# Mutating a helical minibinder against a carboxymuconolactone decarboxylase-like protein

The starting design was a 71-residue minibinder that laid two helices against a carboxymuconolactone decarboxylase-like domain-containing protein.

Target: MQTRMNYYQVHPTVYKQMMQLETFIKEQGLDPVLYELIKIRASQINGCAFCLDMHTRDLRKMGESEERIALLSVWRETPYYTEAEKAVLHLTEVVTQVAQHGVPQDVYDRVLQYFSEKEYMDIIMAINIINSWNRIAISTGMFPGCKG

Starting binder: GAERRDERAREVARENFERVLELMDELQAALEASGADRNEANYHLMESAHHGDPERVRRLIEEYRERARRR

Co-folded model of the target and the binder:
């Protein structure tokens, strides 16, 4: 497998803008575990192996159980996530696939049972950021283990 | 309390990303000087941008500078 270009060398400002978005979301105080769950779920849906490998490793380093890591793709069928986490995972799925059905009102309403309107917007931005990373990584041909 | 710890954690995260921003050109230069191929260089640069971990980036710079000296 081969990456497509010297991506940072070609356009370092893209990386710098993405790092500013990471700084922004970290400043909002989003729960770090929740952020990793969002990132992994979006990466599963988009098929971004590079991002999925990275964020799965990150979540494991945070001390999360193998059940919560391994079963995330089928979270609906498990007792391993809180109702607040399930609401966000559902939102992550619909926003990642937003062209299919938009964001249904009941999905929006469920998130607001656990999060403020400001926090909802923070979660939307977290989803956008990982989707952007997924698109960058996939479109440049990044893959797990490309470091040799 | 917890609010104060959360605010400090957010400040540290911002400072860490700012440090990595300052190091990214140095990391690119070390990768080039070492003869690292495109796949290896792209991996480290994209991972560094994702994580915002300046200690890891400094270790990478040192590692690749050492490789360059061995050539």
């Amino acid at each position: 497998m081969q990456t497509r270009m010297n991506y940072y060398q070609v356009h370092p400002t893209v990386y710098k803008q993405m790092m500013q978005l990471e700084t922004f979301i970290k400043e909002q105080g989003l729960d770090p575990v929740l952020y990793e769950l969002i990132k992994i779920r979006a990466s599963q849906i988009n098929g971004c192996a590079f991002c999925l490998d990275m964020h799965t490793r990150d979540l494991r380093k945070m001390g999360e159980s193998e059940e919560r890591i391994a079963l995330l793709s089928v979270w609906r069928e498990t007792p391993y996530y809180t109702e607040a986490e399930k609401a966000v995972l559902h939102l992550t799925e619909v926003v990642t696939q937003v062209a299919q059905h938009g964001v249904p009102q009941d999905v929006y309403d469920r998130v607001l049972q656990y999060f403020s309107e400001k926090e909802y917007m923070d979660i939307i931005m977290a989803i956008n950021i990982i989707n952007s990373w997924n698109r960058i990584a996939i479109s440049t041909g990044m893959f797990p283990g490309c470091k040799g | 309390g917890a609010e104060r710890r959360d605010e400090r954690a957010r400040e540290v995260a911002r400072e860490n990303f700012e440090r990595v921003l300052e190091l990214m050109d140095e990391l690119q230069a070390a990768l080039e000087a070492s003869g690292a191929d495109r796949n290896e260089a792209n991996y480290h640069l994209m991972e560094s941008a994702h994580h915002g971990d300046p200690e890891r980036v400094r270790r990478l710079i040192e590692e690749y500078r050492e490789r360059a000296r061995r050539r």

Helix 1 ran along the target from Tyr8 to Glu27. Helix 2 met the target's terminal loops at one end and its Met54, Asp58 and Trp133 at the other. All structures and outcomes here were predicted by computer, and no binding was measured. Each round mutated the best design so far, called the template.

## Round 1: H44N and E47T

H44N and E47T, both in helix 2, were predicted to be tolerated. Asn44 gave up the histidine's contact with target Lys147, while Thr47 kept target Met54 and added Phe50. Neither original side chain seemed essential, but the template stayed unchanged.

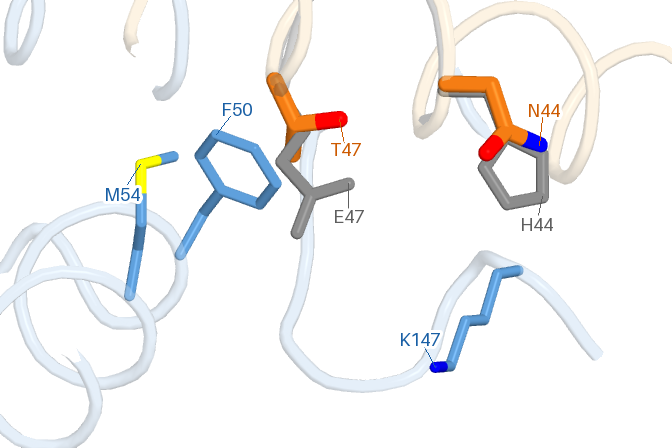
E47T and H44N near target Phe50, Met54 and Lys147, with old side chains gray, new ones orange and target residues blue. These views use one predicted model apiece and draw its polar contacts as dashes; the description keeps to bonds found in a majority of the models.

## Round 2: N39Q, H44K and A49K

N39Q, H44K and A49K ranked far lower, and the complex could not be modelled reliably. In the template, Asn39 hydrogen-bonded to target Met1 and Thr3, and Ala49 rested against target Met19 and Trp133. A longer amide might have missed those bonds, and a charged lysine might have suited that greasy surface poorly.

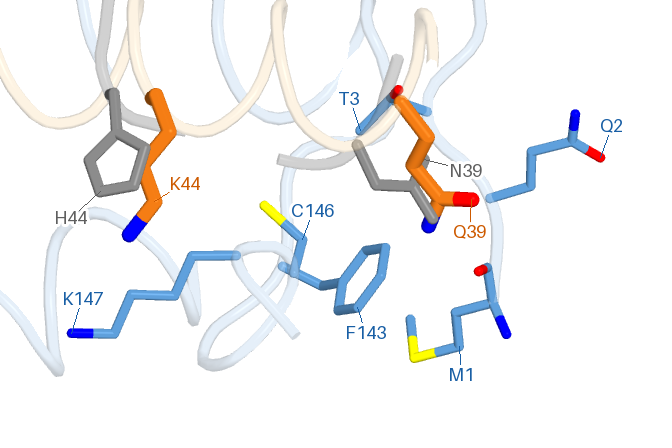
N39Q and H44K, overlaid on the template's pose, near target Met1, Thr3 and Lys147.

## Round 3: R10F, F17I and Y43I

The predicted effect of R10F, F17I and Y43I was negative. Phe10 still touched target Glu27, but Ile17 lost target Glu22, and Ile43 left target Phe50, Cys146 and Lys147 for nearby loop residues. The salt bridge from binder Arg14 to Glu27 also disappeared. The isoleucines may have lacked the reach of the rings they replaced.

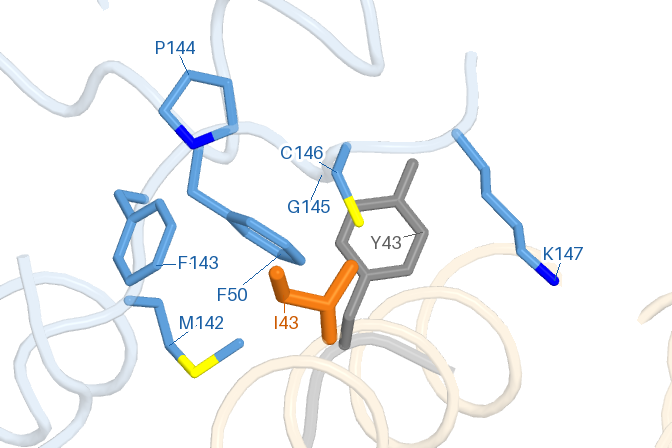
Y43I near target Phe50, Met142, Phe143 and Cys146.

## Round 4: F17Y, L21Q and A49Y

F17Y, L21Q and A49Y were expected to hurt badly. No dependable pose emerged. All three original residues had touched target Met19, so polar Gln21 or bulky Tyr49 may have disrupted that hydrophobic patch.

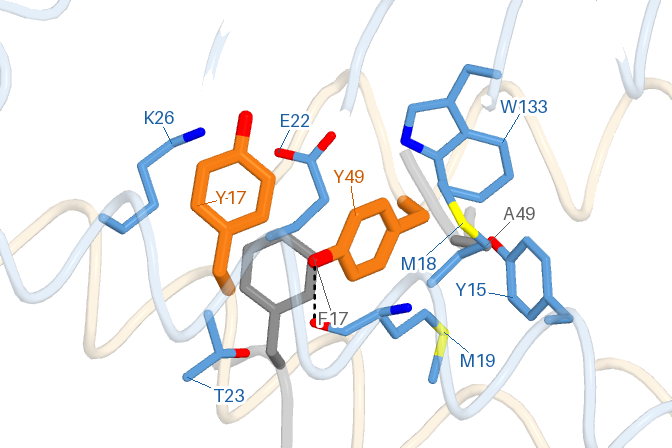
A49Y and F17Y around target Met19, Glu22 and Trp133.

## Round 5: E32D, E40L and E47L

E32D, E40L and E47L were predicted to be severely damaging, leaving the binder's placement uncertain. Glu32 had only grazed target Gln9, Glu40 had formed a backbone hydrogen bond with target Cys146, and Glu47 had leaned on target Met54. These contacts did not explain so large a loss.

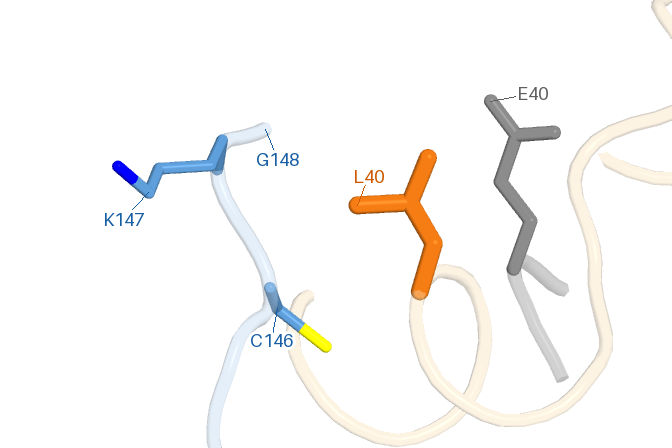
E40L beside target Cys146, Lys147 and Gly148.

## Round 6: N39L and E40D

With N39L and E40D, the design ranked far below the template and had no trustworthy pose. Leucine's side chain could not reproduce Asn39's hydrogen bonds to the target's N-terminus, a plausible cause, although shortening Glu40 could also have contributed.

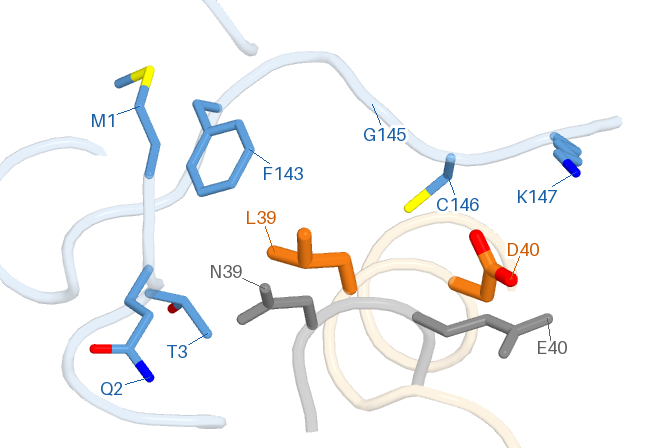
N39L and E40D near target Met1, Thr3, Phe143 and Cys146.

## Round 7: R10K, N39K and E40F

R10K, N39K and E40F were predicted to weaken binding greatly. The model again found no convincing arrangement. Lysine preserved the charge at position 10, near target Glu27, so suspicion fell on the larger side chains at 39 and 40, where the binder had met the target's loops.

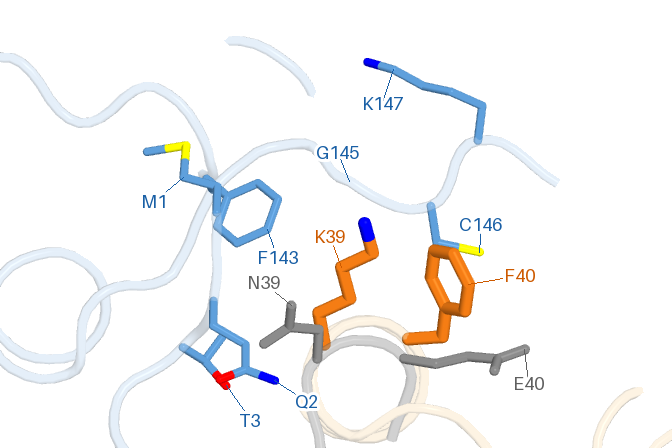
N39K and E40F near target Thr3, Phe143 and Lys147.

## Round 8: Q28H and R38A

Q28H and R38A left the ranking about level and were not kept. His28 touched target Tyr8 and Gln9 as glutamine had. Ala38 lost the arginine's hydrogen bond to the target's Thr3 backbone, while binder Asp25 gained a backbone hydrogen bond with Tyr8. Arg38 appeared dispensable in this setting.

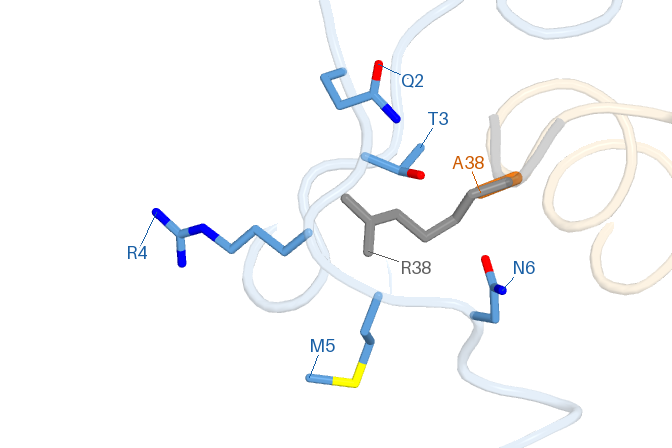
R38A beside the target stretch from Gln2 to Asn6.

## Round 9: Q28L and G52Q

Q28L and G52Q were predicted to strengthen binding, and this variant became the template. Leu28 offered a nonpolar surface to the same target residues, Tyr8 and Gln9. In the loop after helix 2, Gly52 had made no lasting contact, whereas Gln52 hydrogen-bonded to target Thr23 and the Met19 backbone. Binder His50 also gained a hydrogen bond to target Trp133. The new polar contacts plausibly helped, but neither mutation was tested alone.

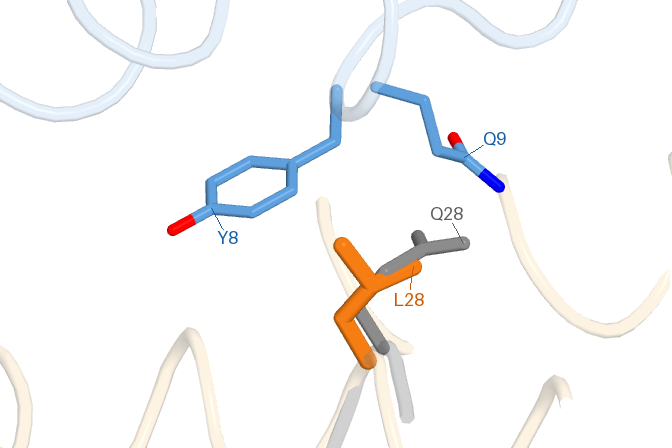
Q28L against target Tyr8 and Gln9.

## Round 10: R14Y and L21F

R14Y and L21F, both in helix 1, ranked lower than the new template. Tyr14 merely brushed target Glu27, where arginine had formed a salt bridge. Phe21 found the same target partners as leucine, Lys16 and Met19. Losing the charge pair was the more evident cost.

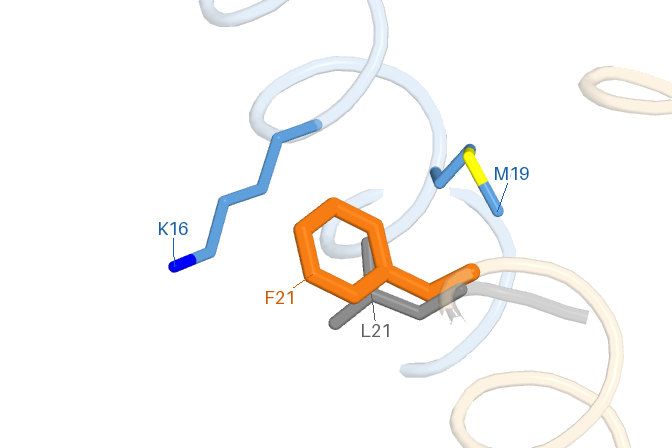
L21F against target Lys16 and Met19.

## Round 11: F17Y and R38Q

The predicted effect of F17Y and R38Q was neutral, so the template stood. Tyr17 retained target Met19, Gln20 and Thr23 and added a hydrogen bond to Gln20. Gln38 preserved the bond to the target's Thr3 backbone. Tolerance of F17Y here suggested that L21Q or A49Y had driven the loss in round 4.

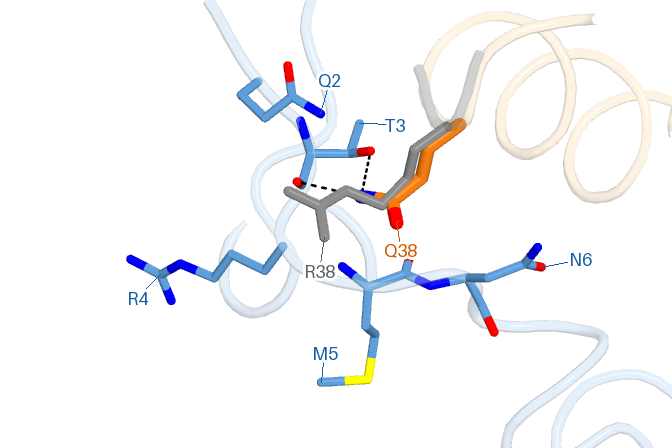
R38Q near target Thr3, Arg4, Met5 and Asn6.

## Round 12: F17L and M46R

F17L and M46R were expected to hurt severely, and no reliable complex was obtained. Met46 had occupied a hydrophobic pocket lined by target Tyr7, Tyr15, Phe50, Trp133, Ala137 and Met142. Burying arginine's charge there was probably costly, though position 17 also lost its ring.

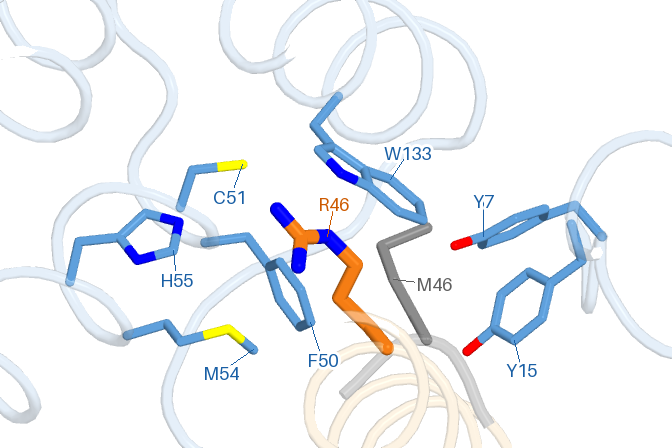
M46R among target Tyr7, Tyr15, Phe50 and Trp133.

## Round 13: M24F and A49I

M24F and A49I were predicted to be damaging. Phe24 left target Tyr8 for Tyr15 and Lys16, while Ile49 extended its contacts to target Glu22 and Trp133. Binder Asp25 exchanged its Tyr8 hydrogen bond for a salt bridge with Lys16. The added bulk seemed to shift helix 1 rather than improve its fit.

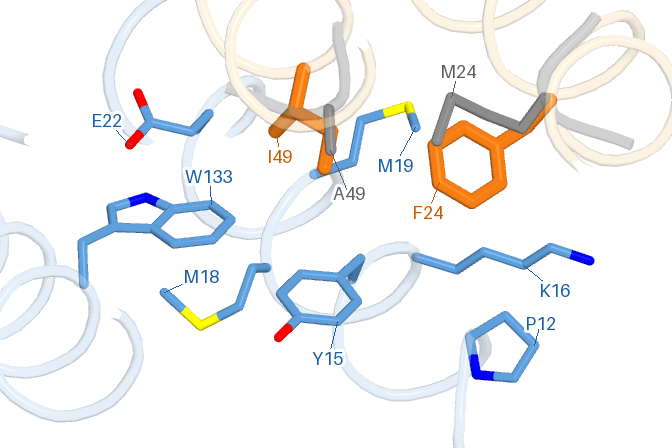
A49I and M24F near target Tyr15, Lys16, Met19 and Trp133.

## Round 14: R10W, D25E and L45W

The variant carrying R10W, D25E and L45W ranked lower. Trp10 stayed against target Glu27, and Trp45 reached target Tyr15 as well as Tyr8. However, Glu25 lost the aspartate's hydrogen bond to Tyr8, and binder Met24 came away from target Tyr8 and Met19, possibly crowded by the large indole.

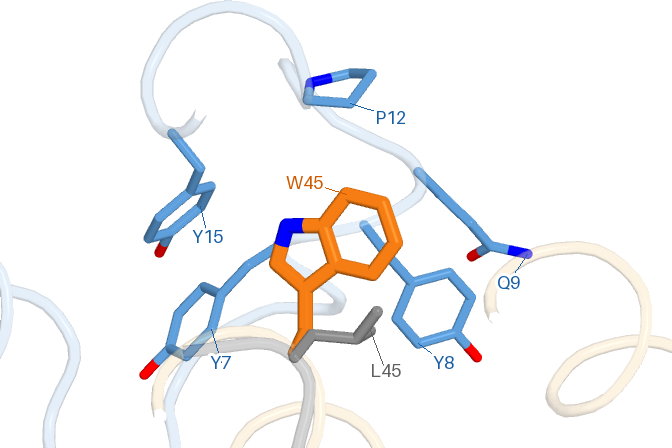
L45W beside target Tyr7, Tyr8 and Tyr15.

## Round 15: A13L, F17N and V20F

A13L, F17N and V20F were predicted to weaken binding. Leu13 settled against target Glu27, and Phe20 met target Met19 as valine had. Asn17 hydrogen-bonded to target Thr23 but surrendered the ring's packing on Met19 and Gln20, perhaps a poor exchange. Binder His50 also lost its bond to target Trp133.

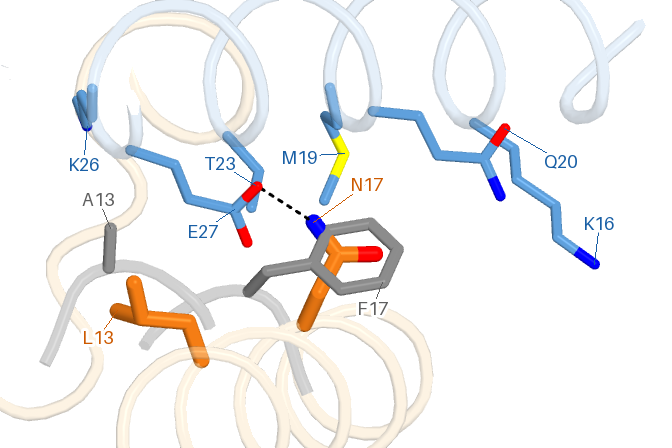
F17N and A13L near target Met19, Gln20, Thr23 and Glu27.

## Round 16: A13I, M24A and L45F

A13I, M24A and L45F ranked far higher, and all three entered the template. Ile13 nestled against target Thr23, Lys26 and Glu27, which alanine had only skimmed. Leu45 had touched just Tyr8 on the target, but Phe45 contacted Tyr7, Tyr8 and Tyr15 and made a backbone hydrogen bond with Tyr7. Ala24 remained against Tyr8 and traded Met19 for Tyr15. Shrinking residue 24 may have made room for the ring among these tyrosines, though the individual contributions were unresolved.

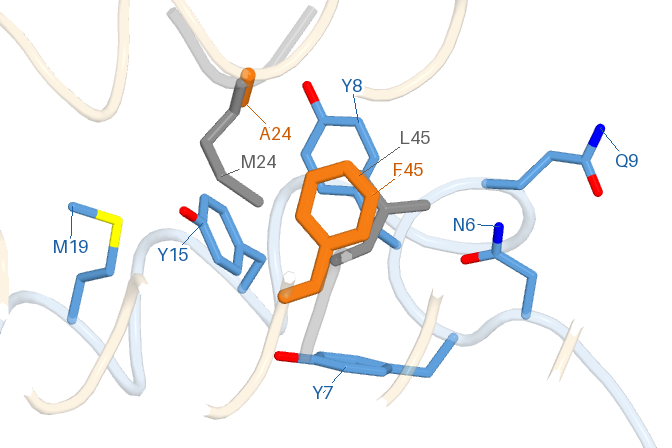
L45F and M24A around target Tyr7, Tyr8 and Tyr15.

## Round 17: R38Y, N42A and H50Y

The predicted effect of R38Y, N42A and H50Y was strongly negative, with no credible pose. Asn42 had hydrogen-bonded to the target backbone at Met5 and Tyr7, and His50 to target Glu22, Lys39 and Trp133. Since position 38 had accepted other residues earlier, disruption of these polar networks seemed the likelier cause.

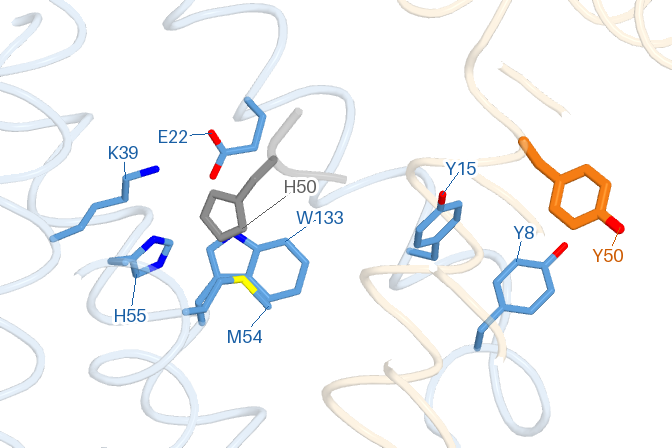
H50Y, overlaid on the template's pose, near target Glu22, Lys39, His55 and Trp133.

## Round 18: A24P and L28V

A24P and L28V were predicted to be highly damaging, and the binder's position became uncertain. Both sites faced target Tyr8 from helix 1. Proline lacks the backbone NH needed within a helix and valine is a weak helix former, so the helix itself may have suffered.

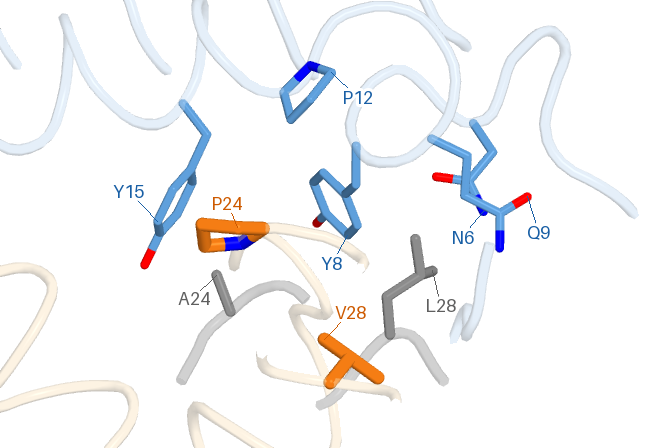
L28V and A24P near target Tyr8, Gln9 and Tyr15.

## Round 19: A24I and R38S

A24I and R38S were expected to hurt. Ile24 kept target Tyr8 and Tyr15, but binder Phe45 lost its backbone hydrogen bond with target Tyr7, consistent with crowding. Ser38 touched only target Asn6, giving up the arginine's bonds to the Thr3 and Arg4 backbone. Neither mutation was kept.

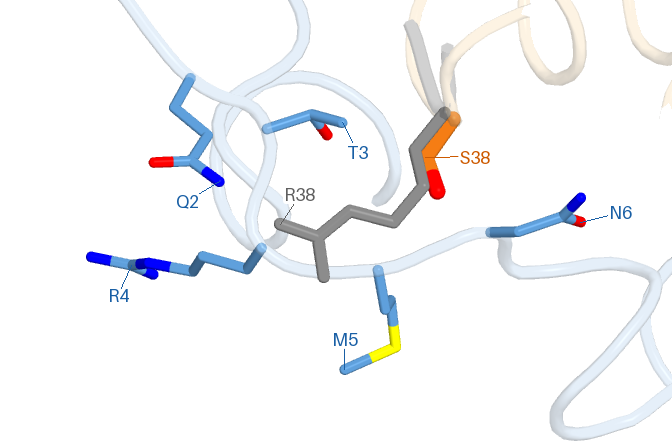
R38S beside target Thr3, Arg4 and Asn6.

## The resulting design

The best design came from round 16 and carried A13I, M24A, Q28L, L45F and G52Q. It ranked far above the start and had a confidently predicted interface.

Final binder: GAERRDERAREVIRENFERVLELADELLAALEASGADRNEANYHFMESAHHQDPERVRRLIEEYRERARRR

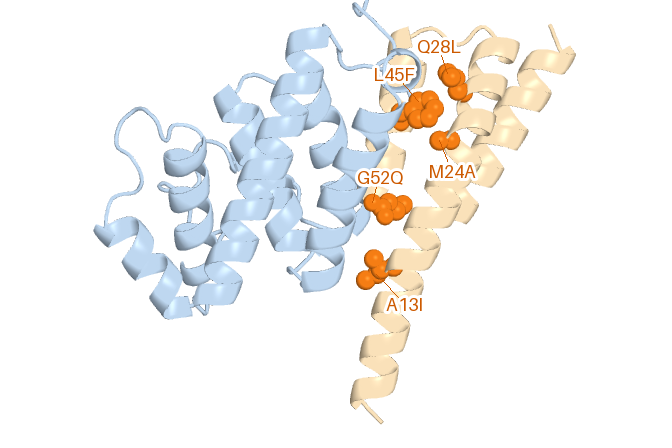
The final complex, with the target pale blue, the binder pale orange and side chains that differ from the start as orange spheres.

## What this target wants from a binder

Because mutations came in groups, preferences at single positions remained inferences. The predictions favored a closely fitted hydrophobic center: binder Phe45 among the target's tyrosines, Met46 in the pocket by target Phe50 and Trp133, and small alanines at 24 and 49. Along helix 1, they favored nonpolar residues at 13, 21 and 28 and an aromatic ring at 17.

Around that center, they favored specific polar partners. Binder Arg14 paired with target Glu27, Asp25 with Tyr8, Asn39 and Asn42 with the target's backbone, His50 with Glu22, Lys39 and Trp133, and Gln52 with Thr23. Binder positions 38, 44 and 47 accepted some substitutions in earlier templates.

The predictions argued against a charge at 46, extra bulk at 49, large residues or proline at 24, and replacing Asn39 or Glu40. A bigger side chain appeared useful only where it had room and left neighboring contacts largely intact.